Target, the telomere capping protein TEN1 from Leotiomycetes: MAGVQNGPIPTRLTLLSNLRNFSPGSKVRFLGCVTKYSTQTAILTLEHNHPPGNLLKAQVDVRLLVSTLKSNETQVGEWVHVMGYIANDQKPNGTTNRNLDVGIQAVVLWCAGPLSLTGYERSLDQRAIDERKNTGTR

Starting design, a 64-residue minibinder: QLDLFADNIFIFPWDDDPDVFLVIDENGDFYFVIIDENGDIEIKKVPEEALSKKELSYFYSYIQ

Folding the sequences together gives this model.
Amino acid sequence: MAGVQNGPIPTRLTLLSNLRNFSPGSKVRFLGCVTKYSTQTAILTLEHNHPPGNLLKAQVDVRLLVSTLKSNETQVGEWVHVMGYIANDQKPNGTTNRNLDVGIQAVVLWCAGPLSLTGYERSLDQRAIDERKNTGTR
Amino acid sequence: QLDLFADNIFIFPWDDDPDVFLVIDENGDFYFVIIDENGDIEIKKVPEEALSKKELSYFYSYIQ
Repeated sequence: MAGVQNGPIPTRLTLLSNLRNFSPGSKVRFLGCVTKYSTQTAILTLEHNHPPGNLLKAQVDVRLLVSTLKSNETQVGEWVHVMGYIANDQKPNGTTNRNLDVGIQAVVLWCAGPLSLTGYERSLDQRAIDERKNTGTR
Repeated sequence: QLDLFADNIFIFPWDDDPDVFLVIDENGDFYFVIIDENGDIEIKKVPEEALSKKELSYFYSYIQ
């Protein structure tokens, strides 16, 4: 398999709290807990309270995935991995929480299964530190 | 199940980590293959419309 790793757009592994650091069209991978699912809009709302106090919500558009979603992947309280693209900054949909939302166009999501949340958080925090000090990326 | 696609398929890493792959089968359908921490495999069909046009152009030019 010659050519480009991760396709032509590199995948950015990130904490949900950092999603607004990426420009529209960036491909991201993150973990979040389902707090709401609207079947009418096909929007899955994900949250991850790390660092403690993080209020940012990922509004994940799953319209293109509905035929393959499992019931547990939209269940409130479930932790899911998401890969997708940062959506363009959209029209206001209530507007008061624009700085507290980030839109994601989902490509694939799956349940995290047995998860060490603390281990995940520590790993991602350490990745950010290593990137600053050593210019390493992964 | 993956052995059913071995003859005429293309497999691309989707992430630097070796746990998610994009597969294009002999019919041109897109699938993600996800390998969890236990080595179990989950396969998810995805419409090509979920991929960006830039990525679609790359994949189609690569496999022609």

The site centred on a hydrophobic patch of target strand residues, M83, Y85, V107, V108 and W110, with helical L64 alongside. Around it lay the target's charged K27, R29, K70 and E73 and its N-terminal stretch from V4 to T11. The starting binder met this surface with strands, loops and a helix. All structures were computed, and each outcome was deduced from how a structure prediction model rated the interface, with nothing measured.

Round 1 applied D16->E/K54->E/E55->Q to the starting binder, and the modelled interaction got much weaker. On the binder helix, E55 had formed a salt bridge with target K27 and a hydrogen bond with target Y85, while K54 lay against target I9. Loop residue D16 had no regular partner. The variant could not be placed reliably. Glutamine cannot form that salt bridge, a plausible cause, though the substitutions were not separated.

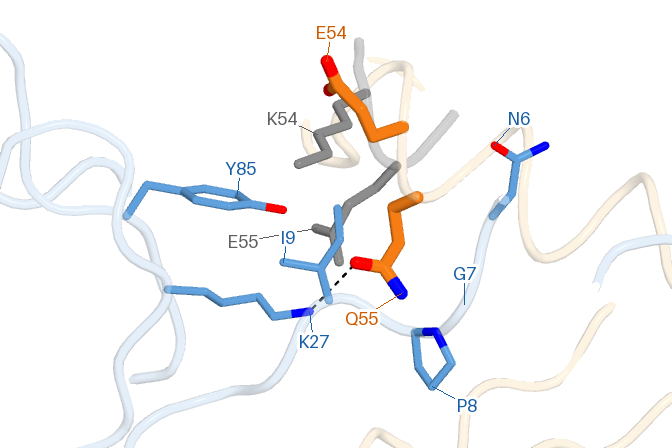
Binder E55->Q and K54->E near target P8, I9, K27 and Y85, with old side chains gray, new ones orange and target residues blue. Only one of the repeated predictions is pictured each time, with dashes for its possible hydrogen bonds; a bond that most other predictions lack is treated as absent in the text.

Round 2, D16->N/E55->V, was predicted to destabilize the complex severely, and no dependable binding mode emerged. Valine could supply neither of binder E55's polar links to target K27 and Y85, and its branched shape suits a helix poorly. Binder D16 had changed again too, so it could not be cleared.

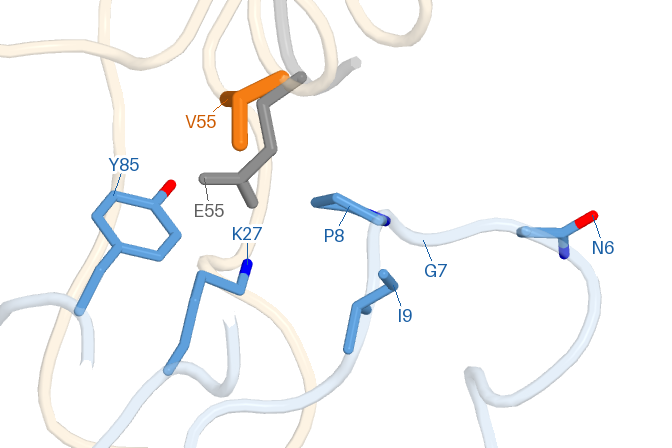
Binder E55->V beside target P8, I9, K27 and Y85.

With F32->I/K54->S in round 3, the modelled interface deteriorated. The binder's strand residue F32 had covered target V107 and V108, whereas isoleucine reached only V108. Binder S54 merely grazed target I9, and binder Y58 lost target V4. Both new side chains were smaller, so reduced packing seemed the likely cost.

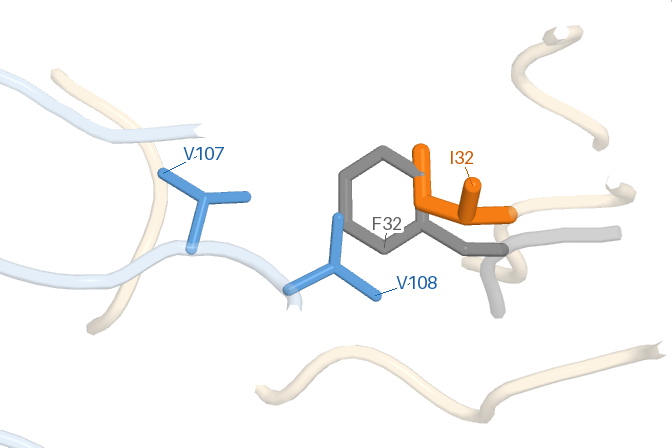
Binder F32->I with target V107 and V108.

Round 4, D19->Q/A50->R, was predicted to be highly damaging, leaving the binder's placement uncertain. In the binder loops, D19 had paired with target R29 and A50 had rested on target L64. Losing the charge pair could have hurt, as could putting a long cation against a hydrophobic surface.

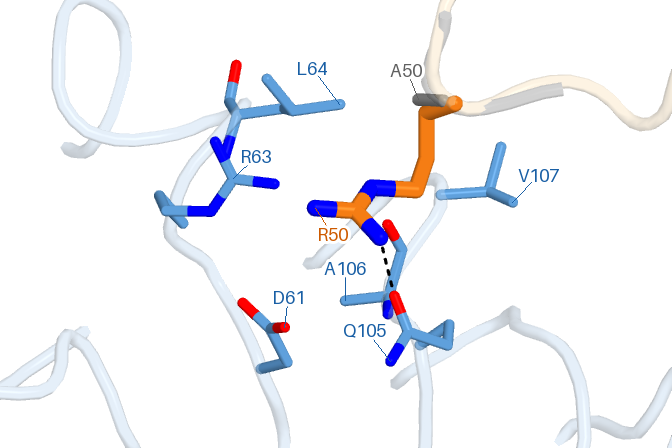
Binder A50->R among target R63, L64, A106 and V107.

In round 5, P47->V/E55->F/Y62->I made the modelled interaction far weaker. Binder loop residue P47 had touched target L64, while Y62 on the helix had no lasting contact. No trustworthy complex was obtained, but phenylalanine at binder position 55 would again have deprived target K27 of its acidic partner.

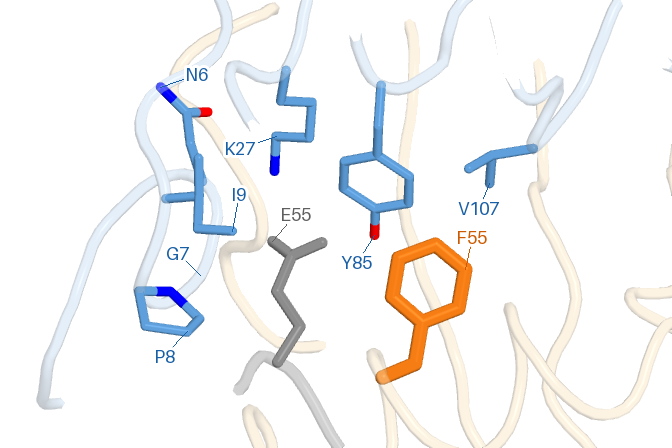
Binder E55->F, overlaid on the earlier design's pose, near target I9, K27 and Y85.

Round 6 introduced D16->Y/K44->N, and the modelled interface deteriorated sharply, with no settled arrangement. The binder's strand residue K44 had formed a salt bridge with target E73, hydrogen-bonded to the backbone of target L109 and lain across target V108 and W110. Asparagine, short and neutral, was probably unable to take over these roles.

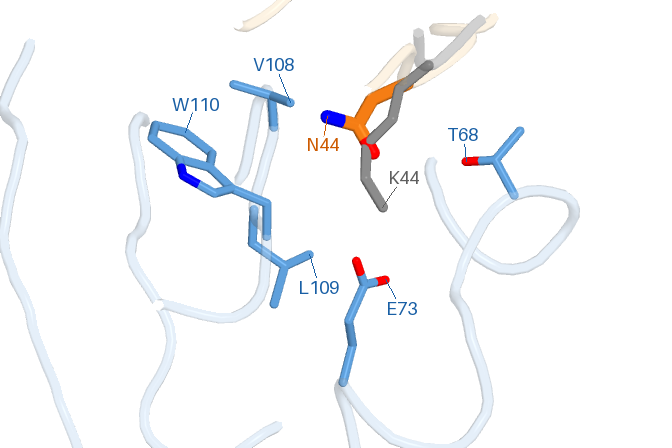
Binder K44->N, superimposed on the earlier design's pose, with target E73, V108, L109 and W110.

K44->F/Y58->T, in round 7, was predicted to destabilize the complex greatly. Phenylalanine lacked the amine that binder K44 had offered target E73 and L109. Threonine removed the ring of binder Y58, a helix residue that had covered target V4, G7 and P8. Without a credible structure, either loss remained a candidate.

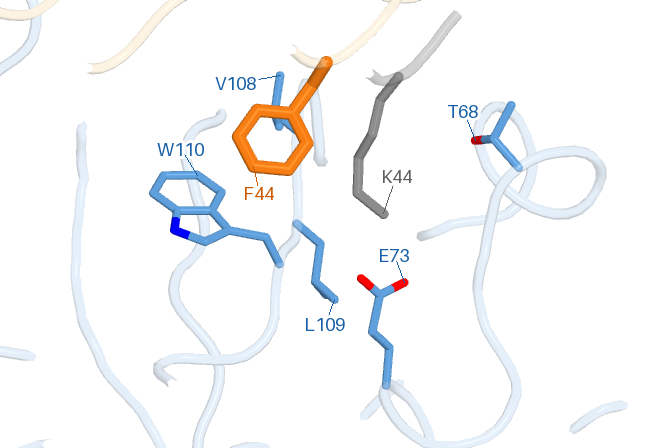
Binder K44->F facing target E73, V108, L109 and W110.

Round 8 combined I34->V/E55->A/Y58->N, and the modelled interaction became much weaker. All were shorter replacements, affecting the binder strand at target W110 and the binder helix at target K27, Y85 and the N-terminal stretch. The variant found no reliable position, and the damage could not be apportioned.

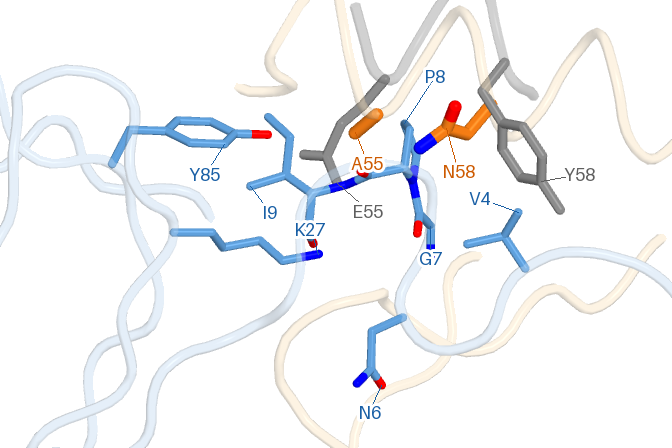
Binder E55->A and Y58->N, laid over the earlier design's pose, near target G7, P8, K27 and Y85.

Round 9, P13->E/W14->F/K54->S, was predicted to be damaging. Binder loop residue W14 had contacted target K27 and M83 and made a backbone hydrogen bond to target T11. F14 touched T11 and M83 but lost that bond and K27. Binder E13, like the proline before it, had no consistent partner, and S54 only skimmed target G7 and I9. Although binder F32 gained target M83, the binder's D15, K44 and Y58 each shed packing, suggesting a generally looser fit.

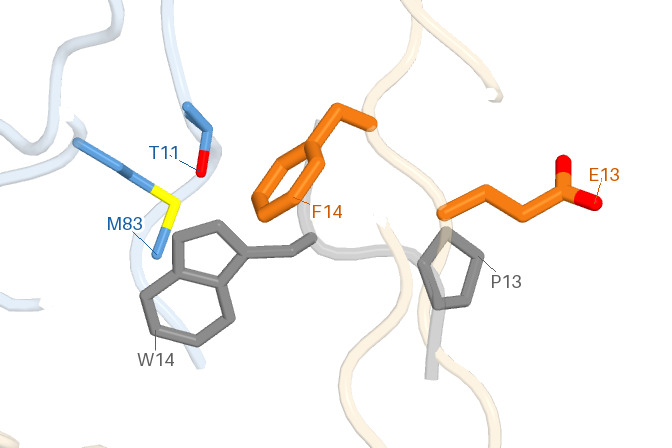
Binder W14->F and P13->E near target T11 and M83, with the old binder laid onto the new pose.

In round 10, W14->F/D17->E made the modelled interaction stronger, and this variant replaced the start as the running best. Here binder F14 kept the backbone bond to target T11 and the contacts with target K27 and M83, and also reached target V107. In the same loop, D17 had brushed target L13, while E17 had no stable contact. Binder K44 lost its packing against target V108 and W110. The smaller ring may have fitted the hydrophobic patch better, but given round 9, any such benefit depended on the accompanying substitutions.

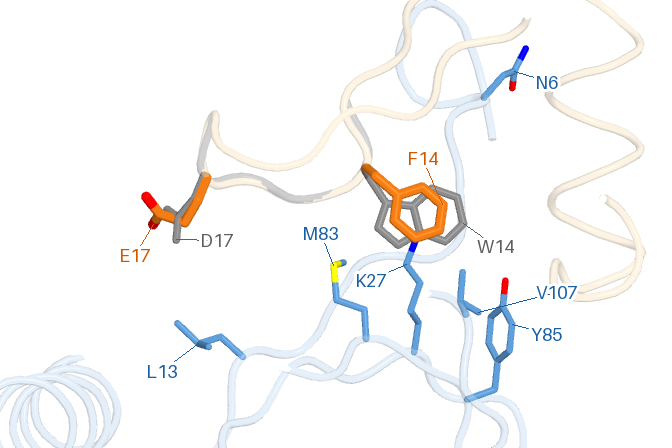
Binder W14->F and D17->E with target L13, K27, M83 and V107.

Round 11, D19->E/L51->F/E55->D, was predicted to be tolerated, with no clear gain, and was not carried forward. Binder D55 retained the salt bridge to target K27 and the hydrogen bond to target Y85, and bonded to the backbone of target I9, suggesting that the carboxylate mattered more than its reach. Binder loop residue F51 settled on target V107, which leucine had only grazed. Among the offsetting changes, binder E19 lost target R29, and F14 lost target V107 and its bond to target T11.

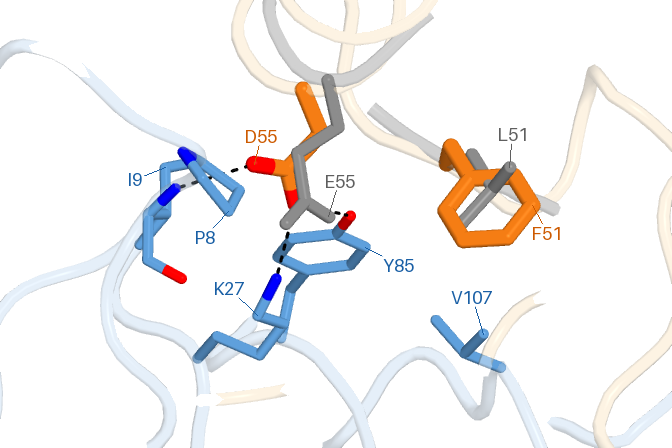
Binder E55->D and L51->F beside target I9, K27, Y85 and V107.

After A50->F/Y58->L in round 12, the modelled interface deteriorated badly and no convincing complex formed. Phenylalanine may have been too bulky where binder A50 met target L64, and leucine may have been a poor substitute for the flat ring over target N6, G7 and P8.

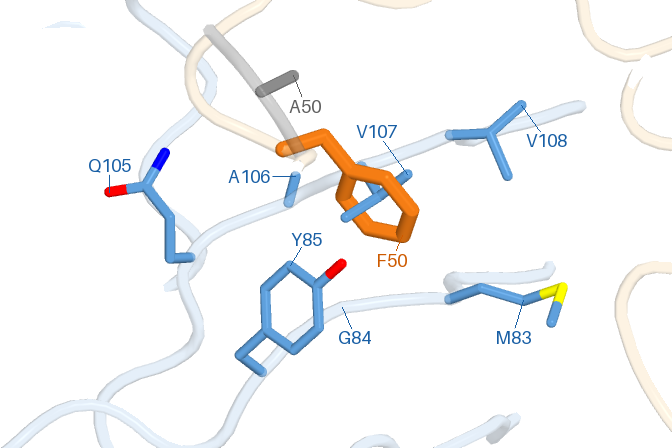
Binder A50->F, placed on the earlier design's pose, near target Y85, A106 and V107.

Round 13, D15->T/K44->V/Y58->N, was predicted to be very damaging. Binder loop residue D15 had paired with target R29 and lain against target T11 and M83, all of which threonine scarcely reached. Binder V44 lost the links to target E73 and L109, and N58 gave up the packing on target N6, G7 and P8. A new salt bridge from binder E17 to target R127 apparently could not offset such widespread losses.

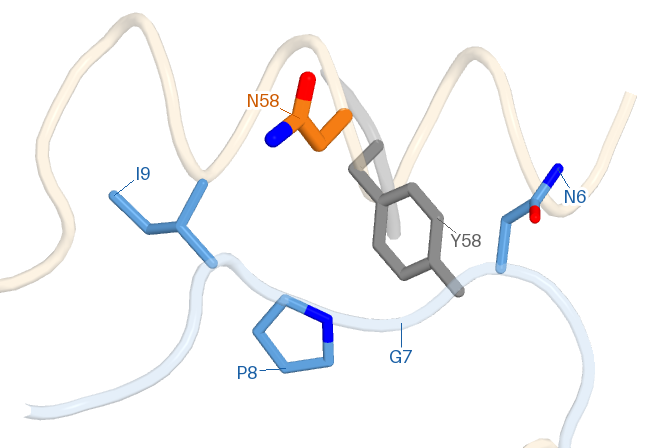
Binder Y58->N alongside target N6, G7, P8 and I9.

Round 14, N27->K/P47->K/A50->V, was predicted to stabilize the complex, and the variant became the running best. Binder V50 kept alanine's contact with target L64 and extended to target V107. Binder K47 met L64 more faintly than proline had, and binder position 27 had no regular contact before or after. Valine was the likeliest contributor, though not isolated: it added hydrophobic surface without the bulk of the arginine or phenylalanine tried earlier.

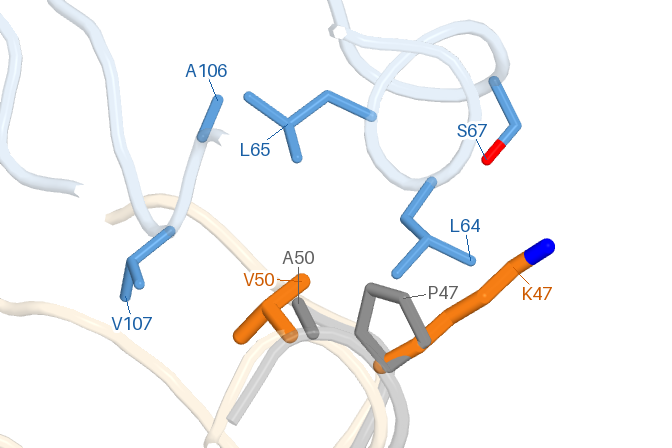
Binder A50->V and P47->K near target L64, L65 and V107.

With F10->H/L51->F in round 15, the modelled interaction got weaker. Binder F51 again rested on target V107, replacing leucine's glancing contacts with target Y85 and V107, while binder strand position 10 had no steady partner in either form. The contacts did not explain the decline. Since L51->F had been tolerated in round 11, an effect of H10 on the binder's own fold was one possibility.

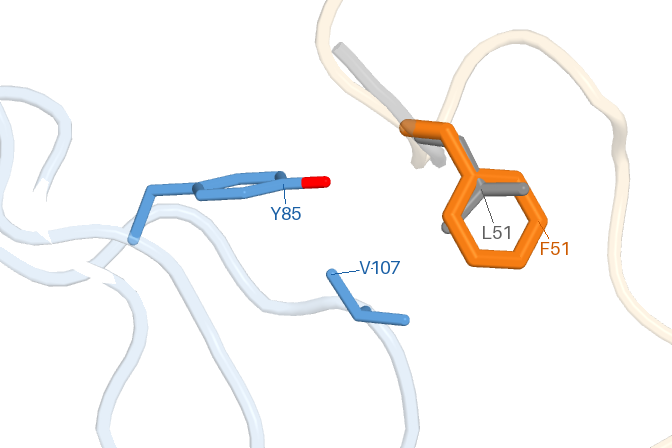
Binder L51->F with target Y85 and V107.

Round 16, I9->N/Y31->W/K54->E, left the modelled interface essentially unchanged, and the running best stood. Binder positions 9, in a loop, and 31, on a strand, had no persistent target contact before or after. Binder E54 lay against target I9 just as lysine had. Charge there seemed unimportant, which made K54->E a less likely culprit in round 1.

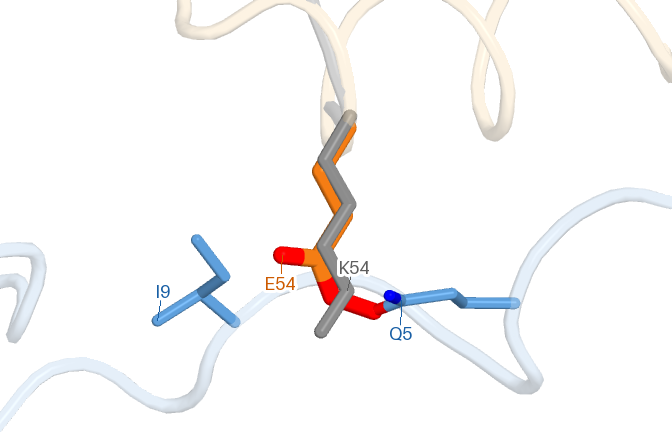
Binder K54->E near target Q5 and I9.

In round 17, D15->Q/S52->W/Y58->T was predicted to destabilize the complex heavily, and the binder could not be located with confidence. The substitutions removed an acid facing target R29 and the ring over target G7 and P8. They also put a large side chain at binder loop position 52, where serine had sat against target Y85 and made a backbone hydrogen bond to it. Any of these could have contributed.

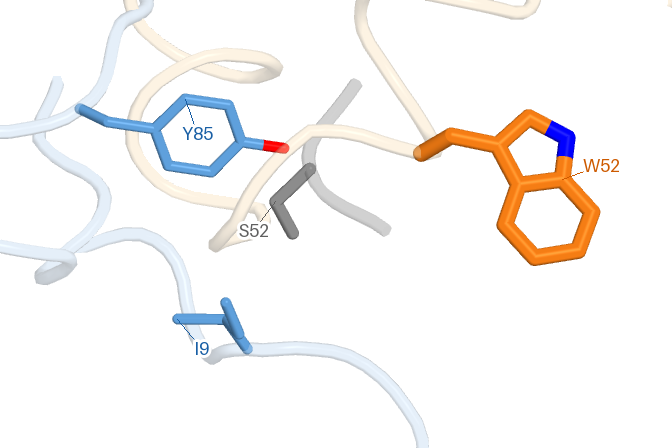
Binder S52->W, mapped onto the earlier design's pose, beside target I9 and Y85.

Round 18 brought K44->F/K54->R, and the modelled interface deteriorated. Binder F44 leaned on target W110 but gave up lysine's interactions with target E73, V108 and L109. Binder R54 preserved the contact with target I9, so trading polar links for packing at position 44 was the more probable cause.

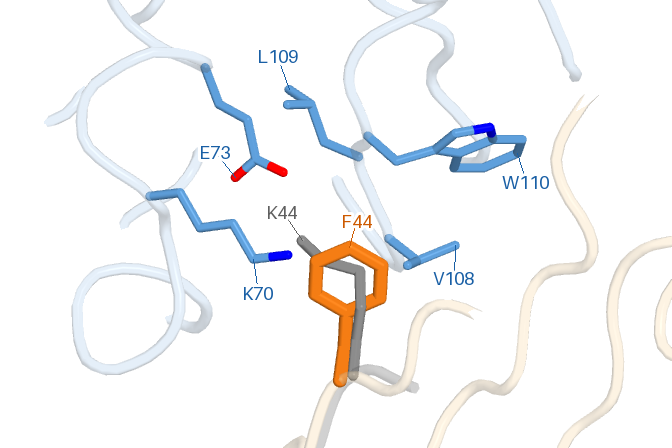
Binder K44->F among target E73, V108, L109 and W110.

Round 19, F32->L/Y58->H/Y62->D, made the modelled interaction much weaker. Binder L32, like isoleucine earlier, held target V108 but lost V107. Binder H58 still covered target G7 and P8, F59 gained target P8, and D62, like the tyrosine it replaced, had no regular partner. These modest contact changes did not account for so large a drop.

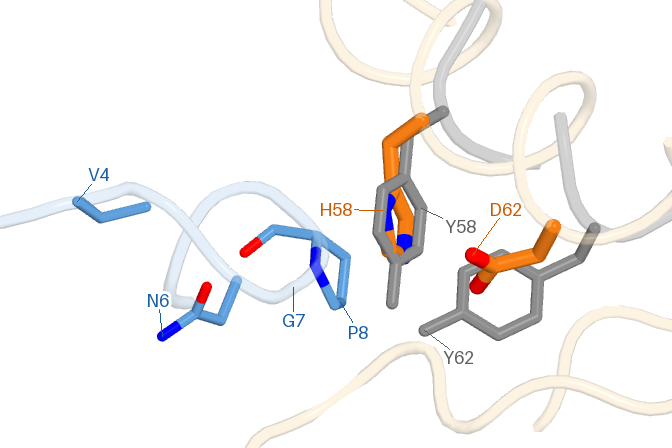
Binder Y58->H and Y62->D near target V4, N6, G7 and P8.

The best design overall came from round 14 and carried W14->F/D17->E/N27->K/P47->K/A50->V, giving a confidently modelled interface predicted to be much stronger than the start's: QLDLFADNIFIFPFDDEPDVFLVIDEKGDFYFVIIDENGDIEIKKVKEEVLSKKELSYFYSYIQ

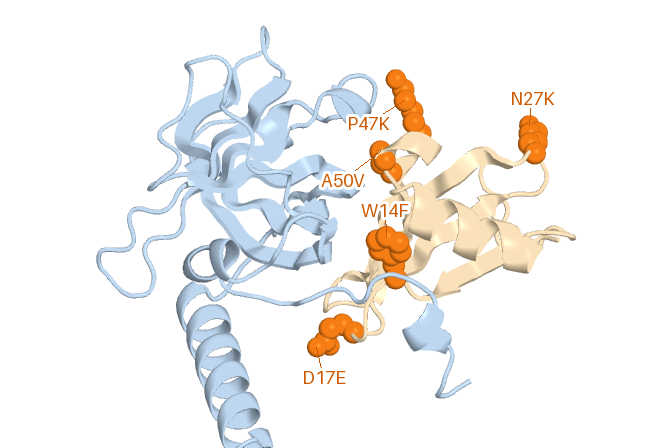
The whole final complex, with the target pale blue, the binder pale orange and side chains that differ from the start as orange spheres.

Overall, the predictions favored a binder that covered the target's hydrophobic patch with well-sized side chains. These were F14 on target M83 and V107, F32 across target V107 and V108, V20 and I34 on target W110, and a compact valine at 50 against target L64 and V107. Around that core they favored an acid at binder 55 for target K27 and Y85, lysine at 44 for target E73 and the L109 backbone, and loop aspartates at 15 and, less strictly, 19 for target R29. The preferred design also kept a small S52 by target Y85, Y58 over target G7 and P8, and the untested pairing of binder E42 with target K70. Binder position 54 appeared to accept either charge if it reached target I9.

The predictions disfavored designs that removed the charge at binder 15, 44 or 55, replaced Y58, exchanged F32 for an aliphatic residue, or put bulk at 50 or 52. Because substitutions always came in groups, each of these preferences remained an inference.